Scientist: What is the target?

Colleague: FlgN, a bacterial flagellar protein. Every structure and binding change here is a computer's prediction, not an observation.

Scientist: The target sequence is: MSELTAWNSLIDALENEIQLLCRLRDLAKAGHKPLVELDVAAVEEWVGRQRELLQALSEAGSTRGRAQDACLPENARGAGGNGPLGSTITLHALVGRAPEPVGNRLRQQGDALRQLRDEIALVTTRNEILIQQVVEFTDHFGQGLAASTQDESYDQKGQHNDLTGSGDLFSGAM

The starting binder, an 82-residue minibinder, is: MDDREAIREFFREFVRRTGVSEERVRPYEERILEMLDRGDDDEELIEYVKRELERESDPAVRAALKTLAFFLLYRLLRESWQ

In silico complex, binder last:
Amino acid sequence: MSELTAWNSLIDALENEIQLLCRLRDLAKAGHKPLVELDVAAVEEWVGRQRELLQALSEAGSTRGRAQDACLPENARGAGGNGPLGSTITLHALVGRAPEPVGNRLRQQGDALRQLRDEIALVTTRNEILIQQVVEFTDHFGQGLAASTQDESYDQKGQHNDLTGSGDLFSGAM
Amino acid sequence: MDDREAIREFFREFVRRTGVSEERVRPYEERILEMLDRGDDDEELIEYVKRELERESDPAVRAALKTLAFFLLYRLLRESWQ
């Protein structure tokens, strides 16, 4: 394989990964409405689409890892990871080894990947908080219905802070 | 902790927090535990919860089923991040 072909394959793999991350970011942002509307079917579709993108990102990360290895000397190959965000450890080193036009492109792609990763982390954190709040509001709604039938003194804040680090429905799953 | 304990804890906490009739949610808990015993996964549990949500009219029990559906759906998504 020619050296230029290896660099072009890496650029293509990174671009595909960037596009998938853009789609994941935008999809993750779209979760607010179905969650606040308590629309189970819409949340199911939203979750399913994210799982499909995460599967595609896992495959894209593997492709990127192989493309990065093809650009490295054999003594450095196999150092990277294969997670959804790919091999972050070797891309920086490859920028310095690449011909100047390719190196500039790779730097731009690396910056985009880092930026997208940060955006997705923020959105994912927001979604986890929102889902916790939706679960807690659903519990409070049920508590209100029970109180109206019993003249009860149930505390609407009766969710458990005193349980060991697992006082909510998501602690064991998160 | 295993999936059975997670389901039992979900229902225990929901009843405690809301005061919904334990007897009204028990059939759902028992069915879900039975599905887990035979090897059904979260997707199959979600389908069951969705079907029962279409049939259930008691607002407090519907709240339990919706909460359970969100719990299972997000658990499924979190597993995909691994």

What is the site like?

Colleague: It is largely helical. The target presents nonpolar L38, V40, V43, V47, I131 and V135, bordered by charged E44, R51 and E128. The binder meets it mainly with its fourth helix, with further contacts from the first and third.

Scientist: The first trial is R75→I, in the fourth helix. Does it retain less affinity than the starting design?

Colleague: Yes, it is predicted to retain less. The arginine has no lasting contact, and isoleucine only grazes target M174. Binder G19 gains a backbone hydrogen bond to target Q150, but binder T18 and T67 lose touch with target D139 and V135, respectively, which may be the cost. The starting design remains the running best.

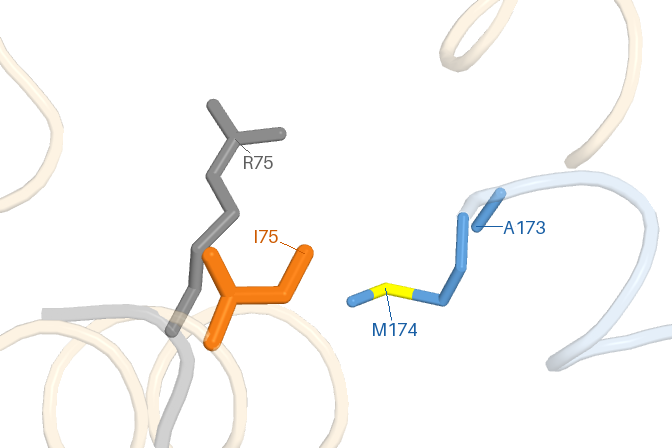
R75→I near target A173 and M174, with the old side chain gray, the new one orange and target residues blue. These views use one predicted model apiece and draw its polar contacts as dashes; the text follows the consensus of the predictions, so the two can differ.

Scientist: Would F70→H, in the same helix, outcompete the running best?

Colleague: No, it would be expected to lose badly. Phenylalanine rests against target L38, V40, V43 and V134, whereas the histidine variant cannot be placed reliably. A polar ring probably suits this greasy patch poorly.

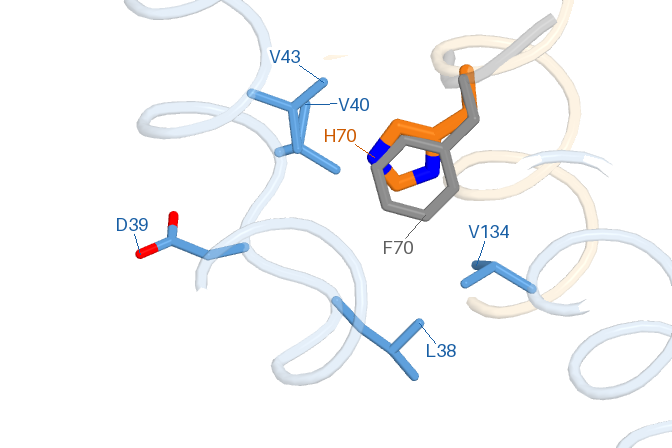
F70→H laid onto the earlier design's pose, with target L38, V40, V43 and V134.

Scientist: Rate A63→L, earlier in that helix: helps, hurts, or neutral?

Colleague: Neutral, by prediction. Alanine just brushes target T138, while leucine reaches both T138 and F141. The binder resettles, bringing its K66 to target V40 and its F70 to target L35. The added contact brings no clear benefit, so alanine stays.

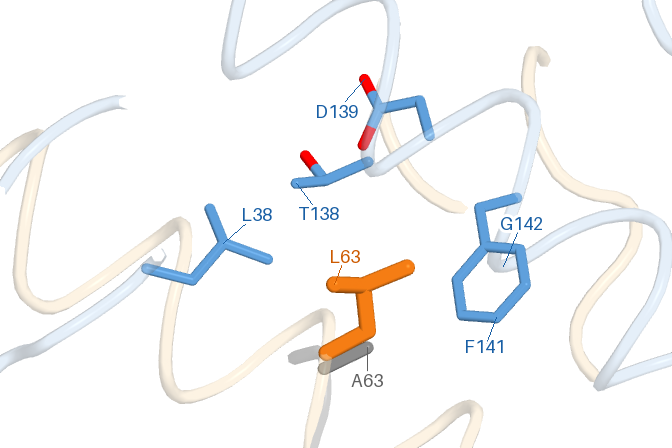
A63→L beside target T138 and F141.

Scientist: Label E47→K, in the third helix, as gain, loss, or neutral.

Colleague: Neutral in the model. The glutamate sits near target E44, a like charge. Lysine removes that pairing but finds no stable partner, suggesting the repulsion costs little. Glutamate stays.

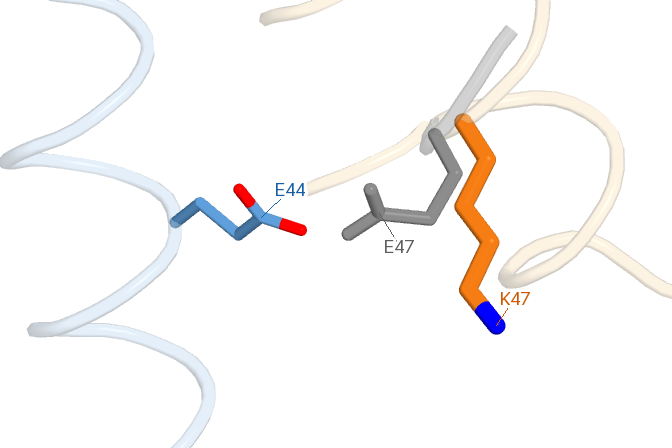
E47→K near target E44.

Scientist: Does L73→N, in the fourth helix, enhance binding?

Colleague: No, it reduces predicted binding. Leucine lies against target V43, E44 and V47, and asparagine loses V43. The binder moves, adding contacts from its K66 to target V40 and its S80 to target L54, but these apparently cannot make up for a polar amide among valines.

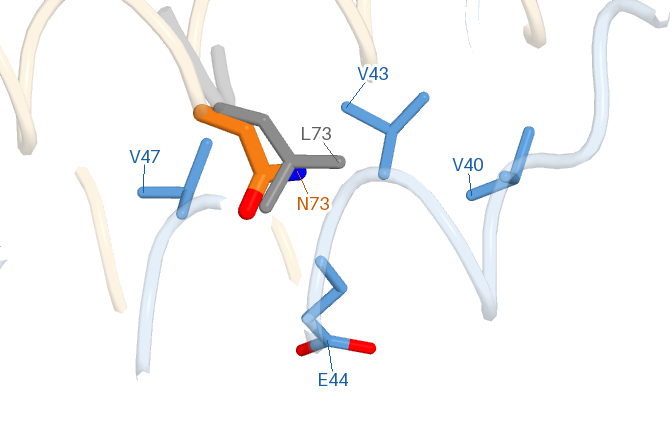
L73→N among target V43, E44 and V47.

Scientist: What is the expected outcome of the neighboring mutation, Y74→W?

Colleague: Probably improved binding. Tyrosine hydrogen-bonds to target E128 and touches I131, F170 and M174. Tryptophan gives up the hydrogen bond and M174, stays against E128, I131 and F170, and adds N127. Its broader ring may fill the space better than tyrosine does. This becomes the running best.

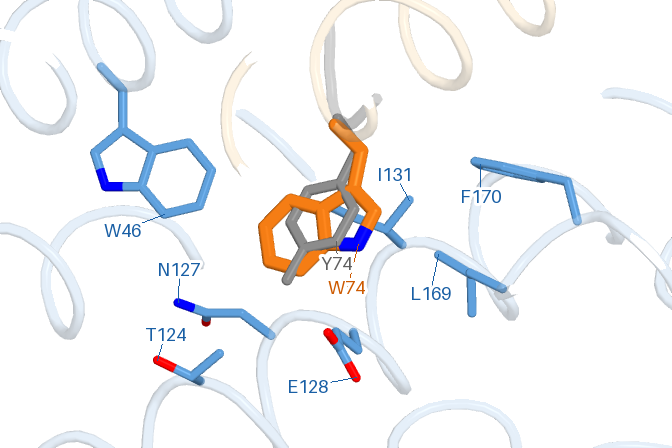
Y74→W with target N127, E128, I131 and F170.

Scientist: Does F71→V, also in the fourth helix, retain less affinity than the running best?

Colleague: No, computed affinity is about the same. Phenylalanine now contacts target F170 and M174. Valine keeps only F170 as the binder adjusts, so the large ring seems dispensable here. With nothing gained, F71 stays.

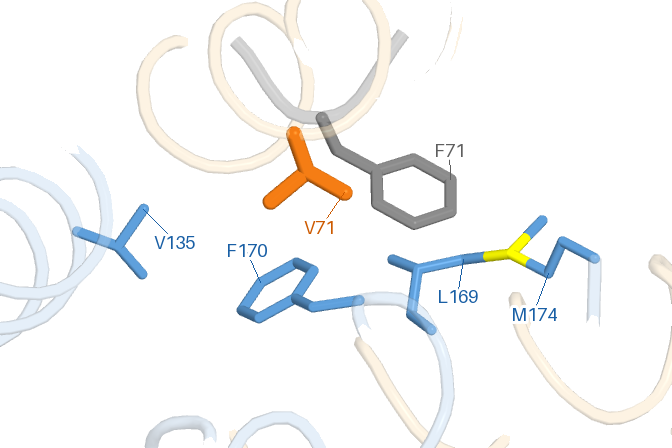
F71→V near target F170 and M174.

Scientist: Would S80→R, near the binder's C-terminus, outcompete the running best?

Colleague: No, it is predicted to lose by a wide margin. Serine hydrogen-bonds to target R51. Arginine still touches R51 and reaches L54, but bonds to Q55 instead, and the binder is displaced. A bulky positive side chain beside another arginine is a likely problem.

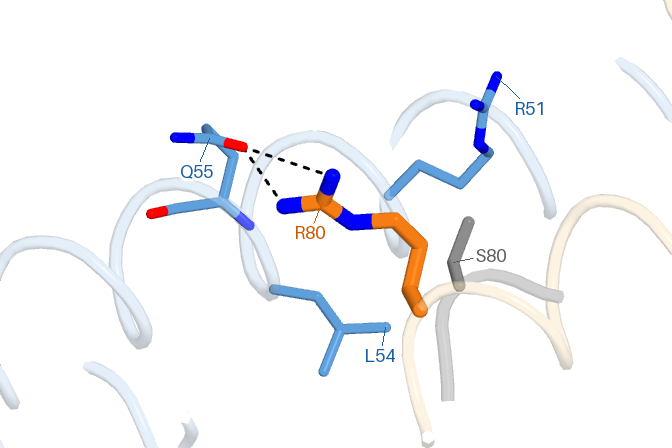
S80→R with target R51, L54 and Q55.

Scientist: Rate E13→Y, in the first helix: helps, hurts, or neutral?

Colleague: It hurts the predicted binding. Glutamate makes no consistent contact, and tyrosine only skims target D139. The binder repositions, with its A60 meeting target A146. These contacts don't explain the decline.

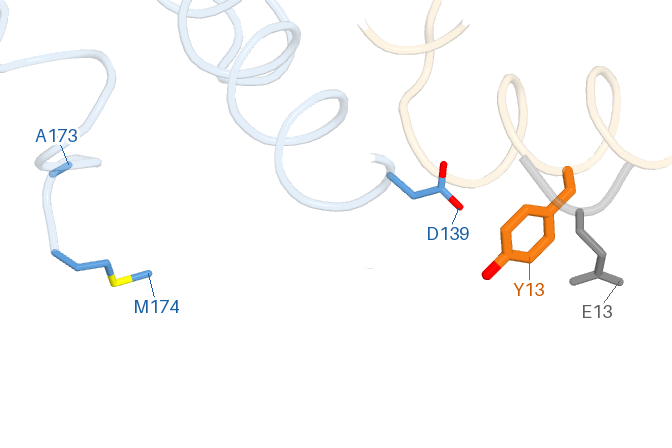
E13→Y near target D139.

Scientist: Back in the fourth helix, is F70→G a gain, a loss, or neutral?

Colleague: A large predicted loss. Glycine removes the side chain covering target L38, V40, V43 and V134, and no trustworthy binding arrangement emerges. It presumably leaves that patch bare and may also loosen the helix.

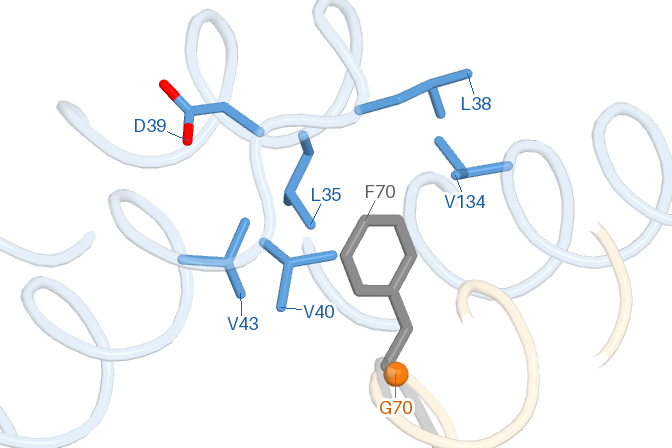
F70→G laid onto the earlier design's pose, with target L38, V40, V43 and V134.

Scientist: Does E47→L, in the third helix, enhance binding?

Colleague: No, modelled binding is essentially unaltered. Leucine removes the negative charge near target E44 without making a lasting contact, and the binder's seating changes. As with lysine, relieving that repulsion seems to earn nothing, so E47 stays.

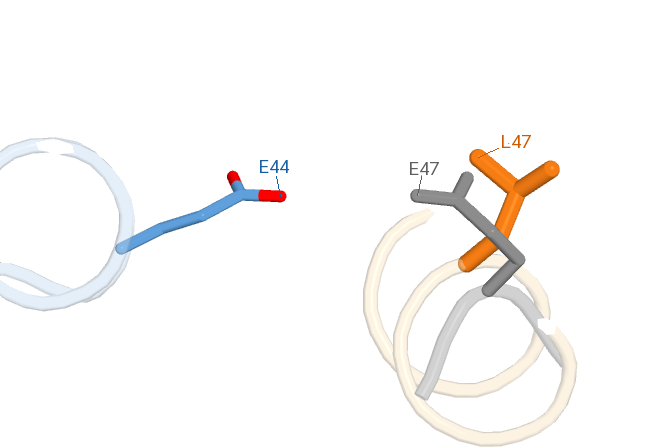
E47→L near target E44.

Scientist: What is the expected outcome of K50→Y, a turn further along?

Colleague: Probably much diminished binding. Lysine forms a salt bridge with target E44. Tyrosine touches target E44 and V40, hydrogen-bonding to E44 and to the backbone of V40. The binder moves, its L77 meets target W46, and its E47 leaves target E44. Even so, neutral hydrogen bonds seem a poor substitute for the charge pair.

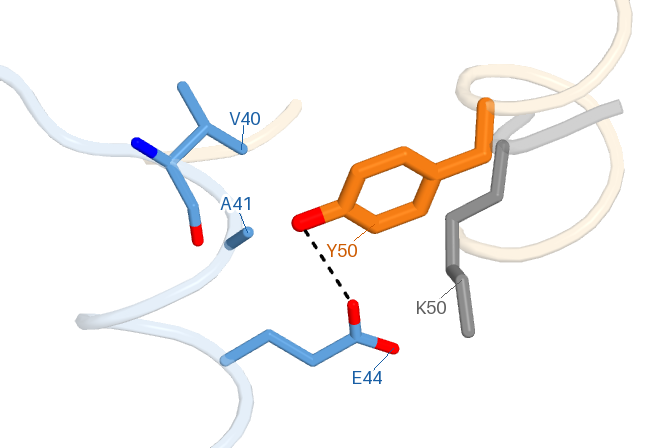
K50→Y beside target V40 and E44.

Scientist: Does F10→M, in the first helix, retain less affinity than the running best?

Colleague: No, it is predicted to retain about as much. F10 touches target L169 in the starting design, but has no persistent contact in the running best, and neither does methionine. F10 stays.

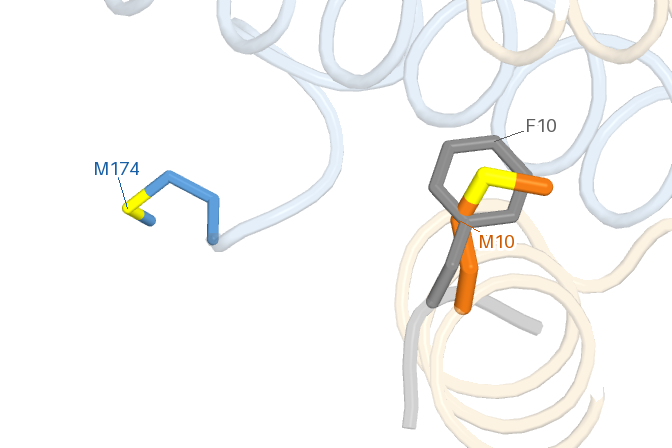
F10→M shown with target M174.

Scientist: Would E43→P, in the third helix, outcompete the running best?

Colleague: Plausibly not; they look evenly matched in the model. Proline forfeits the glutamate's salt bridge to target R51. As the binder resettles, its R78 meets target M174, while its F14 and T18 leave target D139 and Q143. That bridge appears nonessential, but the mutation offers no advantage and is dropped.

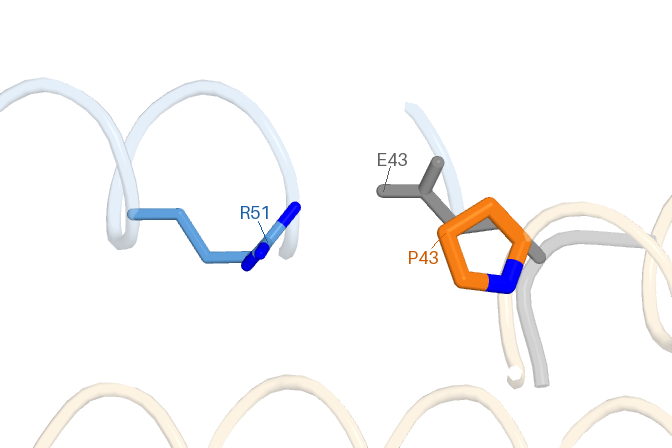
E43→P near target R51.

Scientist: Rate T67→K, in the fourth helix: helps, hurts, or neutral?

Colleague: It helps, according to the prediction. Threonine touches target V135. Lysine keeps that contact and adds a salt bridge to target D139, probably because it offers both a long nonpolar stem and a charged tip. The binder shifts, its F70 reaching target D39 while its F14 and T18 leave target D139 and Q143. K67 joins W74 in the running best.

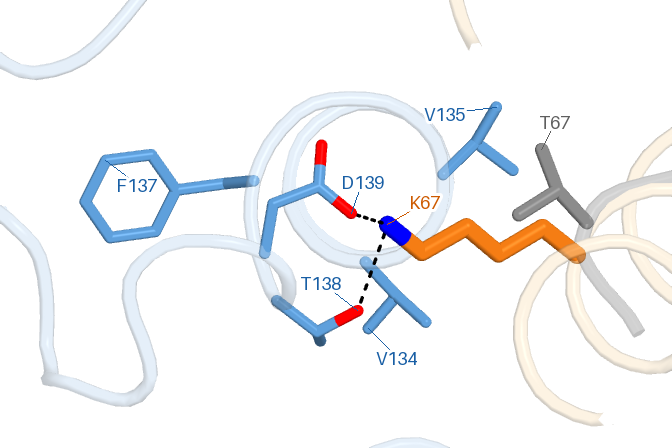
T67→K with target V135 and D139.

Scientist: Label F70→I, one turn along, as gain, loss, or neutral.

Colleague: A predicted gain, and it is kept. Phenylalanine contacts target L38, D39, V40, V43 and V134. Isoleucine keeps L38 and V43 and adds V135. In the adjusted complex, binder F10 meets target F137, and binder K67 touches target L38 and pairs with E136. Taken with histidine and glycine, this suggests the position needs nonpolar bulk rather than a ring.

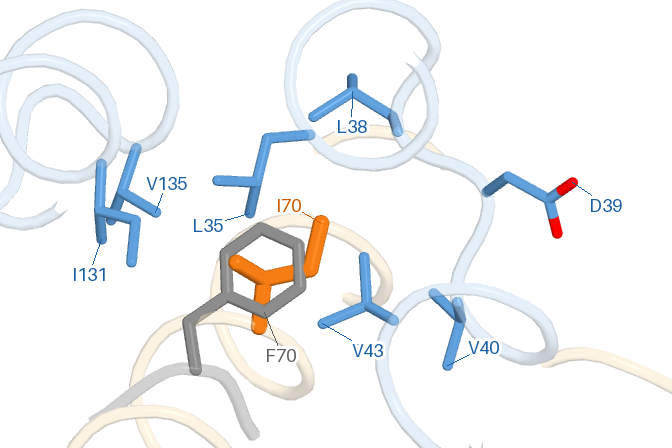
F70→I among target L38, V43 and V135.

Scientist: Which design is best overall?

Colleague: The one carrying Y74→W, T67→K and F70→I. It is predicted to bind far better than the start, with a confidently modelled interface. Its sequence is: MDDREAIREFFREFVRRTGVSEERVRPYEERILEMLDRGDDDEELIEYVKRELERESDPAVRAALKKLAIFLLWRLLRESWQ

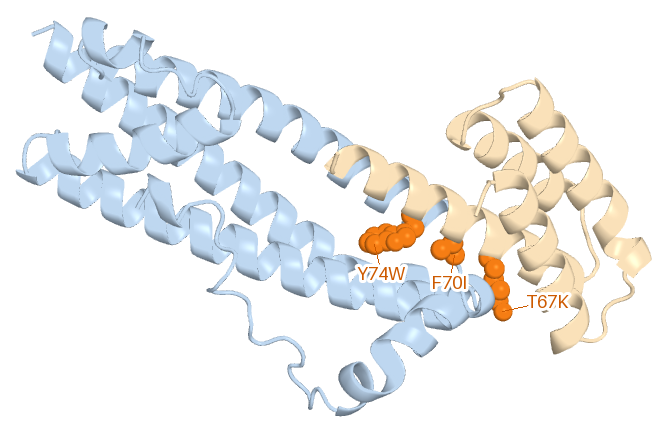
The final complex, with the target pale blue, the binder pale orange and the side chains that differ from the start as orange spheres.

Scientist: So what does this target want from a binder?

Colleague: The predictions favor a nonpolar face on the fourth helix. Binder position 70 suits a branched hydrophobic side chain against target L38, V43 and V135, and 73 suits leucine beside target V43. Position 74 prefers tryptophan, which ends up against target W46, T124, N127, E128 and I131. Binder L77 and W81 extend this face to target V47 and L54, though no trial tests them.

Around that core, the predictions favor lysines at binder 50 and 67, pairing with target E44 and E136, and a small hydrogen-bonding residue at 80 beside target R51. They argue against histidine or glycine at 70, asparagine at 73, tyrosine at 50 and arginine at 80. The hydrophobic replacements at outlying binder positions 13 and 75 also fare worse, while those tried at 10, 43, 47, 63 and 71 make little difference. Matching the target's local chemistry appears to matter more than simply touching more of it.